# A nanobody against the helix-and-loop face of an anti-sigma-factor antagonist

An arginine in a loop is the landmark of this site on the anti-sigma-factor antagonist from Anaeromyxobacter. Beside it lie helices that present leucines, an isoleucine and small residues, bordered by more positive charge.

Target sequence: MLHLRLEHRNGALVVTPLAARLDAESAVELRTLIAGQAVGRRRVVVSLEHVATMDGSALAALISILKSMDPGAELRLARASPSVRALLARTRLDALFPTFDDEAAALGG

Starting nanobody: QVQLVESGGGLVQPGGSLRLSCVDSRSNSNYLVDNWYRQAPGKERELVAALYIDGTTKYADSVKGRFTISRDNAKNTVYLQMRDLKPEDTAVYYCNLIDISDLGEGPWGQGTQVTVSS

Folding the sequences together gives this model.
């Protein structure tokens, strides 16, 4: 079971997965738990503070969440570790998900 | 060993069209993202278009409305349809396809040259 912290800040939904690994099983839970709550939001921030690793299924889940959001809405990432940032760059998902050092930066603008 | 073969480039007049193809010899068709890049002489390689596993597309601002990325899974081929070509589109075009189960940066092919004469 994937534990999440959900909070509403500055009109955005901030989601913080509390697991160190996001894999196929957690990807299903992540999509299920937050996809409906992302509907109608202009901005969702996913904080990767606790996340050490992600696999392709977890990345596909983030893409699926973004697709469920209204046109023009953004899914932003915060606090990605250096290894996760390298993964996002290698997969070119940093072009799809704007990435920020912390939640405050991701909520700005 | 993965082998990517880009083709479809050539010499074209401004305003012309070309369709680039990228054939991946792997039998796996489970890609997280299909990318087209280009590199002009003296410039860095830049992302031109991306097609994500869910069908979402992204384009560089300089090509929006003129280029279309697509995939034919039966042929394991990714296309870049280029219309209204301009001299600034002159570059070597490369594809890069990321498998969902192998997130390493895959190999780069030789690319295909597109030259838009003015």
């Amino acid at each position: 079971m994937l534990h999440l912290r959900l909070e509403h800040r500055n009109g955005a939904l901030v989601v913080t997965p509390l697991a160190a690994r996001l894999d196929a099983e957690s990807a299903v839970e992540l999509r299920t738990l937050i996809a409906g709550q992302a509907v109608g939001r202009r901005r969702v921030v996913v904080s990767l503070e606790h996340v050490a690793t992600m696999d392709g299924s977890a990345l596909a889940a983030l893409i699926s969440i973004l697709k469920s959001m209204d046109p023009g809405a953004e899914l932003r990432l915060a606090r990605a570790s250096p290894s996760v940032r390298a993964l996002l760059a290698r997969t070119r998902l940093d072009a799809l998900f704007p990435t920020f050092d912390d939640e405050a930066a991701a909520l700005g603008g | 060993q993965v082998q990517l073969v880009e083709s479809g480039g050539g010499l074209v007049q401004p305003g012309g069209s070309l369709r680039l193809s990228c054939v991946d010899s792997r039998s796996n068709s489970n890609y997280l993202v299909d990318n087209w890049y280009r590199q002009a002489p003296g410039k860095e390689r830049e992302l031109v278009a991306a097609l994500y596993i869910d069908g979402t597309t992204k384009y560089a601002d300089s090509v929006k409305g003129r280029f279309t990325i697509s995939r034919d899974n039966a042929k394991n081929t990714v296309y870049l349809q280029m219309r209204d070509l301009k001299p600034e589109d002159t570059a070597v075009y490369y594809c890069n396809l990321i498998d969902i189960s192998d997130l390493g940066e895959g190999p780069w092919g030789q690319g295909t040259q597109v030259t838009v004469s003015s």

All structures here are predictions, and every binding outcome comes from scoring their interfaces, with nothing measured. Numbering runs sequentially along each chain, without an antibody scheme.

The arginine is target Arg92, initially contacted by binder Asn35, Tyr37 and Tyr52. The nanobody's CDR2 covers target Ile63, Lys67 and Leu96, while CDR1 and CDR3 converge on target Thr91. Each variant is compared with the parent sequence, meaning the best design so far.

## The Arg92 loop and its neighbors

Asn35Asp with Tyr52Lys is predicted to diminish binding greatly. In the parent, CDR1 Asn35 touches target Arg92, and CDR2 Tyr52 hydrogen bonds to that arginine's backbone while resting on target Ile63, Leu93 and Leu96. The variant has no reliable pose. Lysine probably suits this greasy patch poorly, although the aspartate may contribute too.

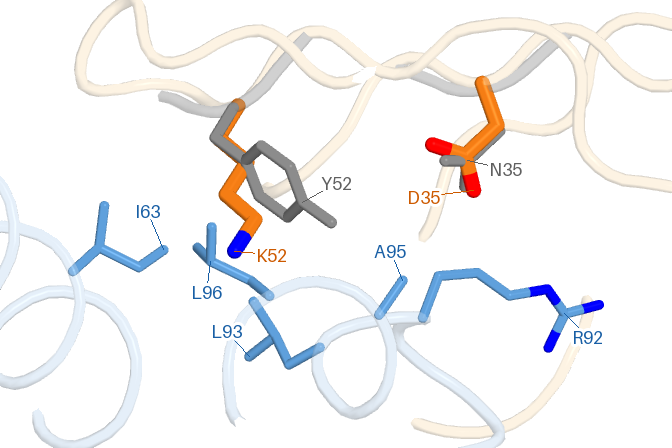
Tyr52Lys and Asn35Asp laid onto the parent's pose near target Ile63, Arg92 and Leu96, with old side chains gray, new ones orange and target residues blue. Only one of the repeated predictions is pictured each time, with dashes for its possible hydrogen bonds; the discussion ignores those that don't recur across predictions.

Val33Ala plus Gly104Tyr ranks lower. CDR1 Val33 originally meets target Thr91, and CDR3 Gly104 only grazes target Arg90. Alanine offers less surface and tyrosine demands more room, but without a trustworthy pose neither explanation can be checked.

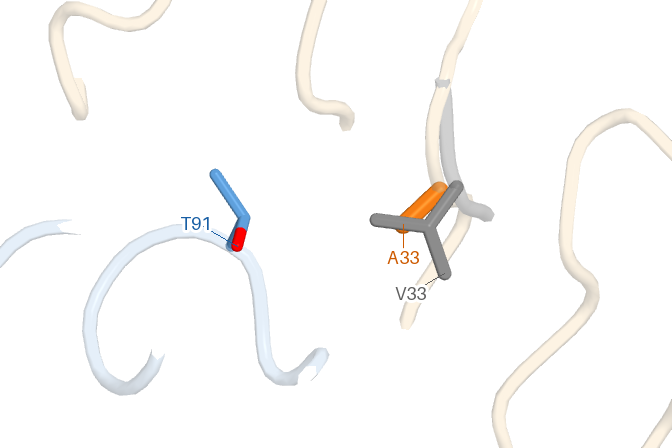
Val33Ala beside target Thr91.

The calculation strongly disfavors Leu103Asp with Gly104Asn, both in CDR3. The parent's Leu103 lies against target Asp55, Gly56, Leu87 and Thr91, with a backbone hydrogen bond to Arg90. No dependable pose emerges. A carboxylate here would trade nonpolar contact for a charge close to target Asp55, a plausible liability.

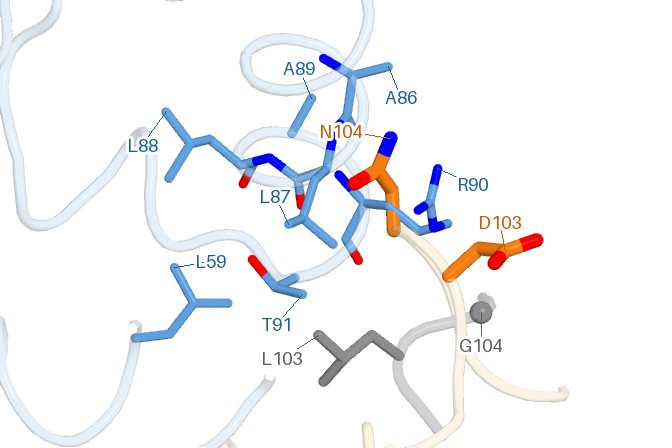
Leu103Asp and Gly104Asn laid onto the parent's pose near target Leu59, Leu87, Arg90 and Thr91.

Predicted affinity is much lower for Lys58Phe with Ile100Phe. In the parent, CDR2 Lys58 leans on target Leu96 and CDR3 Ile100 on target Gly56. A glycine lets a partner approach the helix closely, so a rigid ring might not fit, but the variant's placement is too uncertain to tell.

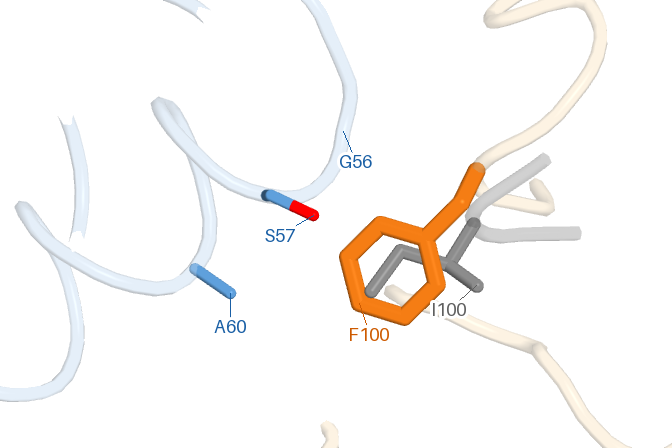
Ile100Phe laid onto the parent's pose beside target Gly56, Ser57 and Ala60.

Combining Asn35Asp, Ile98Thr and Leu103Tyr gives a far inferior score, again without a credible pose. The replacements disturb the Arg92 contact, make CDR3 residue 98 more polar against target Thr91, and put a ring in the leucine's place. Aspartate looks like a natural partner for arginine, yet neither variant containing it offers support for that idea.

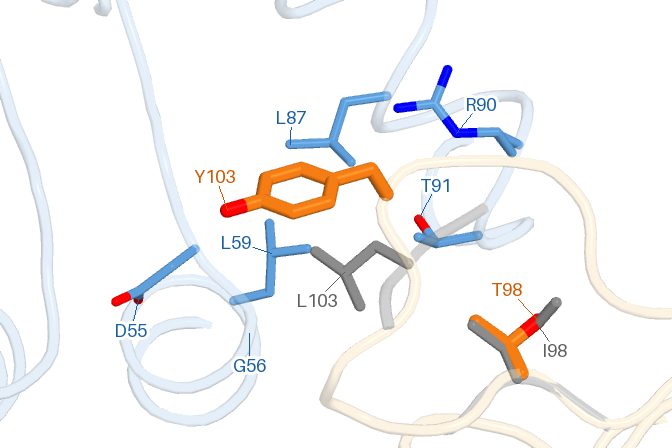
Leu103Tyr and Ile98Thr laid onto the parent's pose near target Gly56, Leu87, Arg90 and Thr91.

## CDR2 and the Ile63 helix

Asp54Glu, Thr56Val and Lys58Tyr together are predicted to boost binding greatly, and become part of the parent sequence. Binder Glu54 keeps the backbone hydrogen bond to target Lys67 and, being longer, hydrogen bonds to target Ser64, giving up the aspartate's Ile63 contact. Where binder Thr56 only brushed the target, valine nestles against Ile63, Lys67 and Leu96. Binder Tyr58 meets target Ala95 instead of Leu96.

Binder Ile53 also gains contact with target Ala60 and Ile63, while Tyr37 loses its hydrogen bond to Arg92. Exchanging threonine's hydroxyl for a methyl makes sense on this nonpolar surface, but the gain belongs to the whole set.

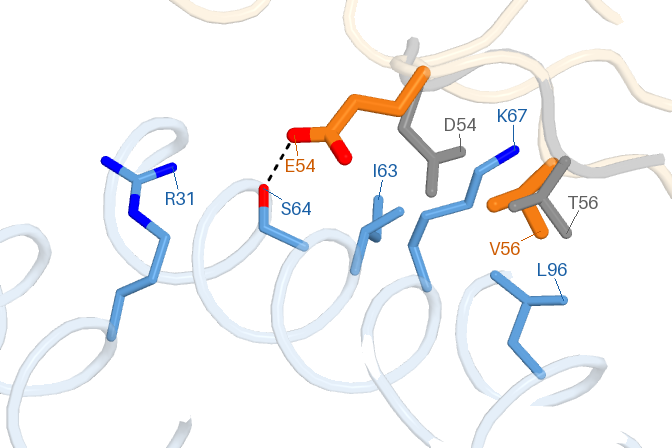
Asp54Glu and Thr56Val near target Ile63, Ser64, Lys67 and Leu96.

## The surface between Gly56 and Thr91

The variant with Val33Ile, Ile100Tyr and Leu103His ranks far lower. Binder Ile33 makes fuller contact with target Thr91, and Tyr100 lies on target Ala60 instead of Gly56. His103, however, holds no stable contact, abandoning the leucine's packing and backbone hydrogen bond. Binder Leu32 and Ile98 also leave Thr91. These losses apparently outweigh a new hydrogen bond from Tyr52 to the Thr91 backbone.

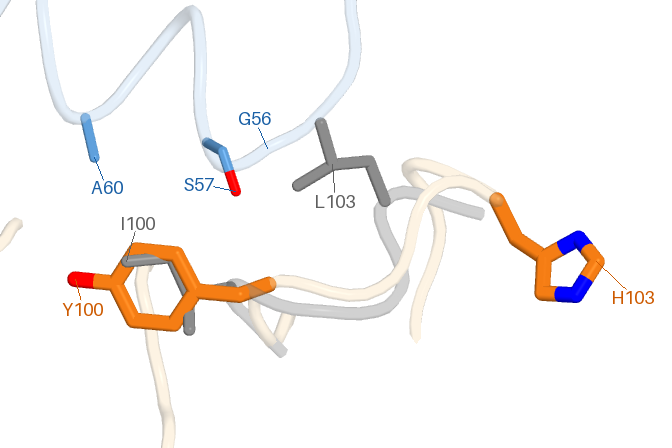
Leu103His and Ile100Tyr near target Gly56, Ser57 and Ala60, with the old binder laid onto the new pose.

Ile100Leu with Gly104Ser leaves predicted affinity essentially unchanged, so the parent stays. Leucine covers target Gly56 as isoleucine does, and serine, like glycine, hardly reaches target Arg90. Binder Leu103 picks up target Leu59 while Leu32 loses target Ala60, in what looks like an even exchange.

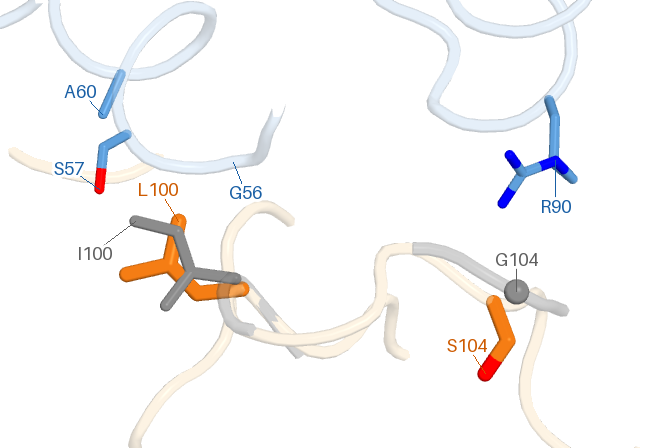
Ile100Leu and Gly104Ser near target Gly56, Ala60 and Arg90.

## The rim formed by Arg90, Arg92 and Ala95

Tyr52Lys, Tyr58Arg and Ile100Pro are heavily disfavored by the calculation. They remove the rings over target Leu93, Leu96 and Ala95 and constrain the backbone facing Gly56. No convincing pose results. Adding positive charges near target Arg92 and Lys67 is a likely handicap, though the proline could also distort CDR3.

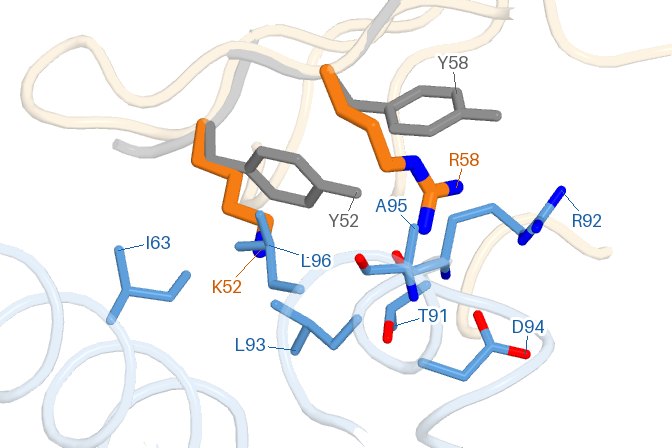
Tyr52Lys and Tyr58Arg laid onto the parent's pose near target Ile63, Arg92, Ala95 and Leu96.

Val33Thr with Gly104Glu is superior by the score, and both replacements are carried forward. The old residues make only glancing contact in this parent. Threonine keeps valine's shape while hydrogen bonding to the backbone of target Thr91, and glutamate forms a salt bridge with target Arg90. Binder Leu103 also reaches target Leu59. Either new polar interaction could account for the gain.

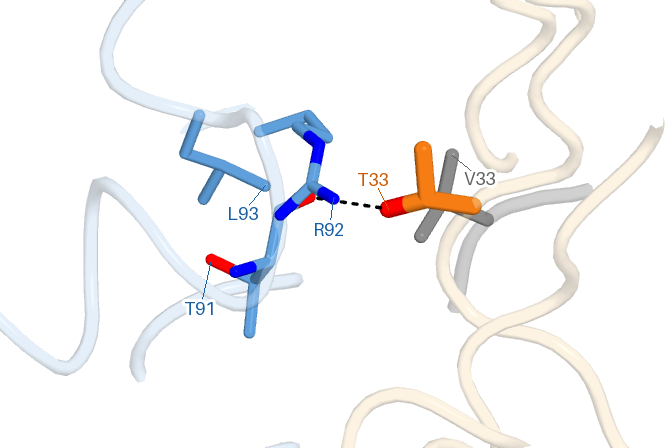
Val33Thr beside target Thr91, Arg92 and Leu93.

## Where CDR1 and CDR3 meet the Leu59 patch

Predicted affinity is lower with Leu32Phe, Asn35His and Leu103Ile. Binder Leu32 spans target Leu59, Ala60 and Thr91, whereas phenylalanine finds no lasting contact. Ile103 retains target Leu87, Thr91 and the Arg90 hydrogen bond but loses Asp55, Gly56 and Leu59, suggesting that the branch position matters. Binder His35 gains a hydrogen bond to the Thr91 backbone just as Thr33 loses its own.

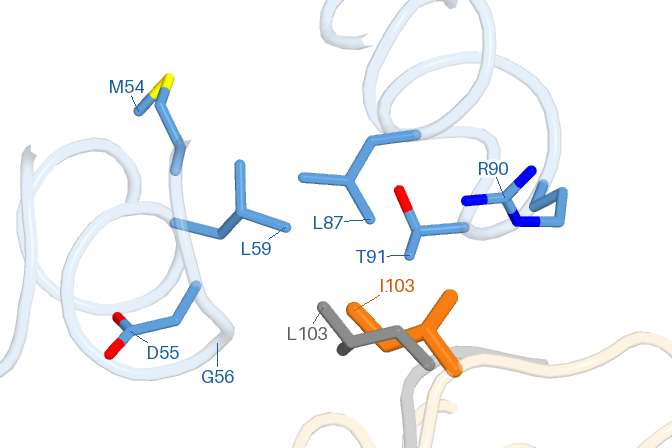
Leu103Ile among target Asp55, Gly56, Leu59, Leu87 and Thr91.

Leu32Asn, Ile53Tyr and Ile98Tyr are predicted to diminish binding sharply. The tyrosines touch the same target residues as the isoleucines, Ala60 and Ile63 for one and Thr91 for the other. Polar Asn32 drops the leucine's contacts. Binder Ile100 gains Thr91, but the Thr33 hydrogen bond disappears and Asn35 and Tyr52 stop packing against target Arg92. Lost nonpolar contact and crowding by the rings are both plausible causes.

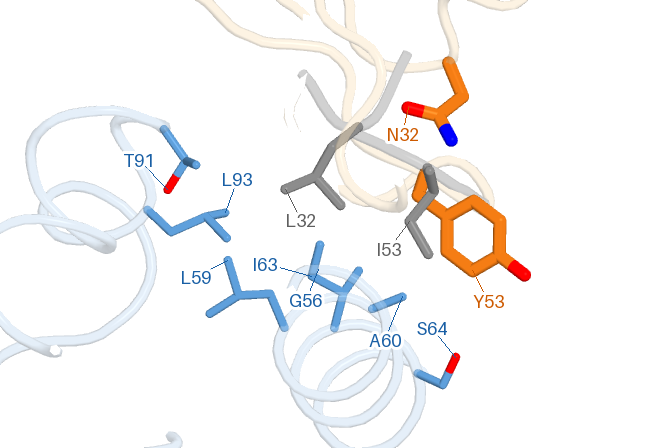
Ile53Tyr and Leu32Asn near target Leu59, Ala60, Ile63 and Thr91.

## The aromatic seat beside Leu93 and Leu96

Tyr52Arg with Tyr58Val and Leu103Ile ranks much lower, and the variant cannot be placed with confidence. Ile103 has already appeared in a posed complex, which casts suspicion on the CDR2 replacements. Arginine brings a positive charge to the nonpolar patch beside target Arg92, as lysine does, while valine has less reach toward target Ala95.

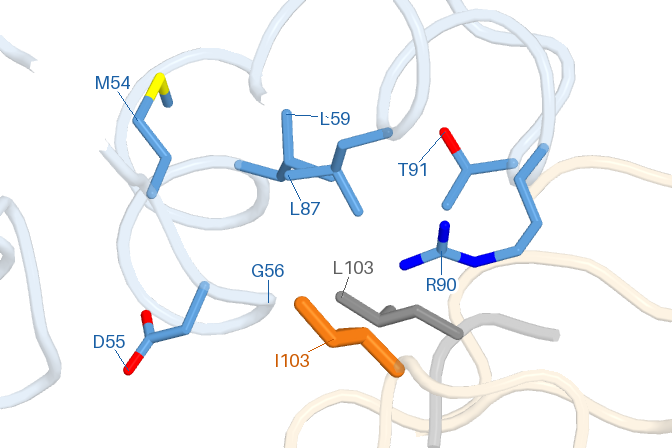
Leu103Ile near target Gly56, Leu59, Leu87 and Thr91.

Tyr52Phe plus Glu104Ser scores level with the parent, which is retained. Phenylalanine preserves the contacts with target Ile63, Arg92, Leu93 and Leu96 without the hydrogen bond. Serine gives up the Arg90 salt bridge, and binder Asn35 slips off Arg92. Unless opposing effects cancel, the ring matters more than its hydroxyl, and the salt bridge is dispensable.

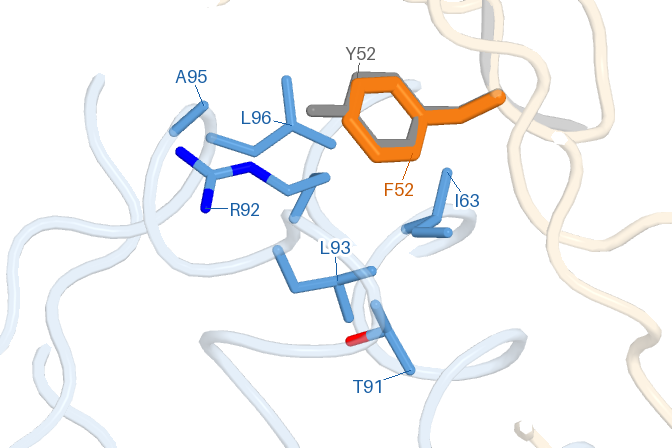
Tyr52Phe among target Ile63, Arg92, Leu93 and Leu96.

## CDR3 along Gly56, Leu87 and Arg90

Leu32Ile, Ile100Val and Leu103Pro make a variant that is far inferior by the score. Binder Ile32 keeps target Leu59 but exchanges Ala60 and Thr91 for Ile63, and Val100 still covers target Gly56. Pro103 retains only target Leu87. Proline has neither leucine's reach nor a backbone NH, which may explain the lost packing and Arg90 hydrogen bond.

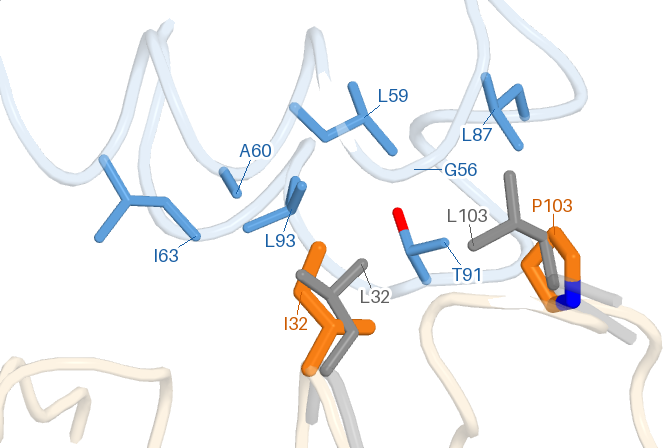
Leu103Pro and Leu32Ile near target Leu59, Ile63, Leu87 and Thr91.

The calculation favors Ile98Val with Glu105Pro, and this becomes the parent sequence. Valine maintains the contact with target Thr91, while proline rests against target Arg90, which Glu105 scarcely touches in the preceding parent. Binder Leu32 shifts from target Ala60 to Leu93. Proline may steady CDR3 and valine may ease crowding, but their contributions are not separated.

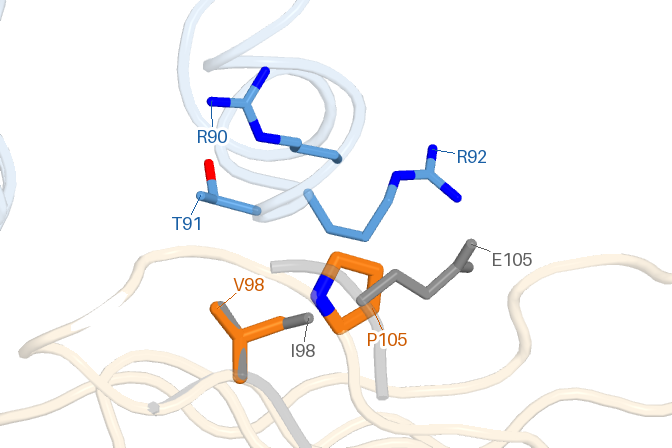
Ile98Val and Glu105Pro beside target Arg90, Thr91 and Arg92.

Tyr58Phe with Ile100Leu ranks about the same, and neither is adopted. Both keep their target partners, Ala95 and Gly56 respectively, although binder Leu32 loses Leu59 and Leu103 loses Thr91. Tolerance of Phe58 hints that Phe100 is the problem in the earlier double phenylalanine variant, though the parents differ.

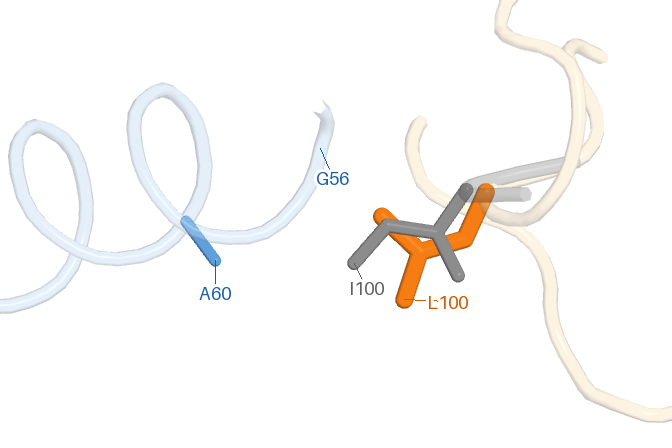
Ile100Leu beside target Gly56 and Ala60.

## What this surface wants

The best design carries Val33Thr, Asp54Glu, Thr56Val, Lys58Tyr, Ile98Val, Gly104Glu and Glu105Pro. It ranks far above the starting nanobody and has a confidently predicted interface.

Final sequence: QVQLVESGGGLVQPGGSLRLSCVDSRSNSNYLTDNWYRQAPGKERELVAALYIEGVTYYADSVKGRFTISRDNAKNTVYLQMRDLKPEDTAVYYCNLVDISDLEPGPWGQGTQVTVSS

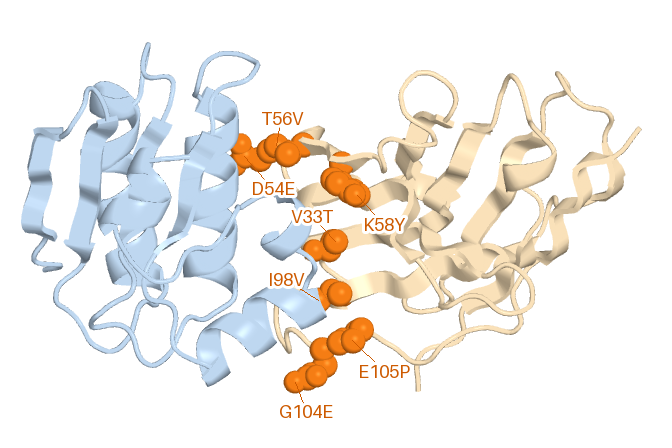
The final complex, with the target pale blue, the binder pale orange and side chains that differ from the start as orange spheres.

The predictions favor a nonpolar center, with an aromatic ring at binder position 52 over target Ile63, Leu93 and Leu96, and leucines at 32 and 103 around target Leu59 and Thr91. Every variant replacing either leucine ranks lower, although always with other replacements present. In CDR2, the favored combination is Glu54 reaching target Ser64, Val56 on the hydrophobic patch and a ring at 58 over target Ala95.

Around that center, they favor modest aliphatic side chains at binder positions 98 and 100, Thr33 hydrogen bonding to the target's Thr91 backbone, and Pro105 against target Arg90. Glu104 complements that arginine but appears optional.

The calculations argue against positive charge at binder position 52, polar residues or proline at 103, and bulky rings at 32, 98 or 100. These warnings all come from combined replacements, so they remain inferences about predicted binding.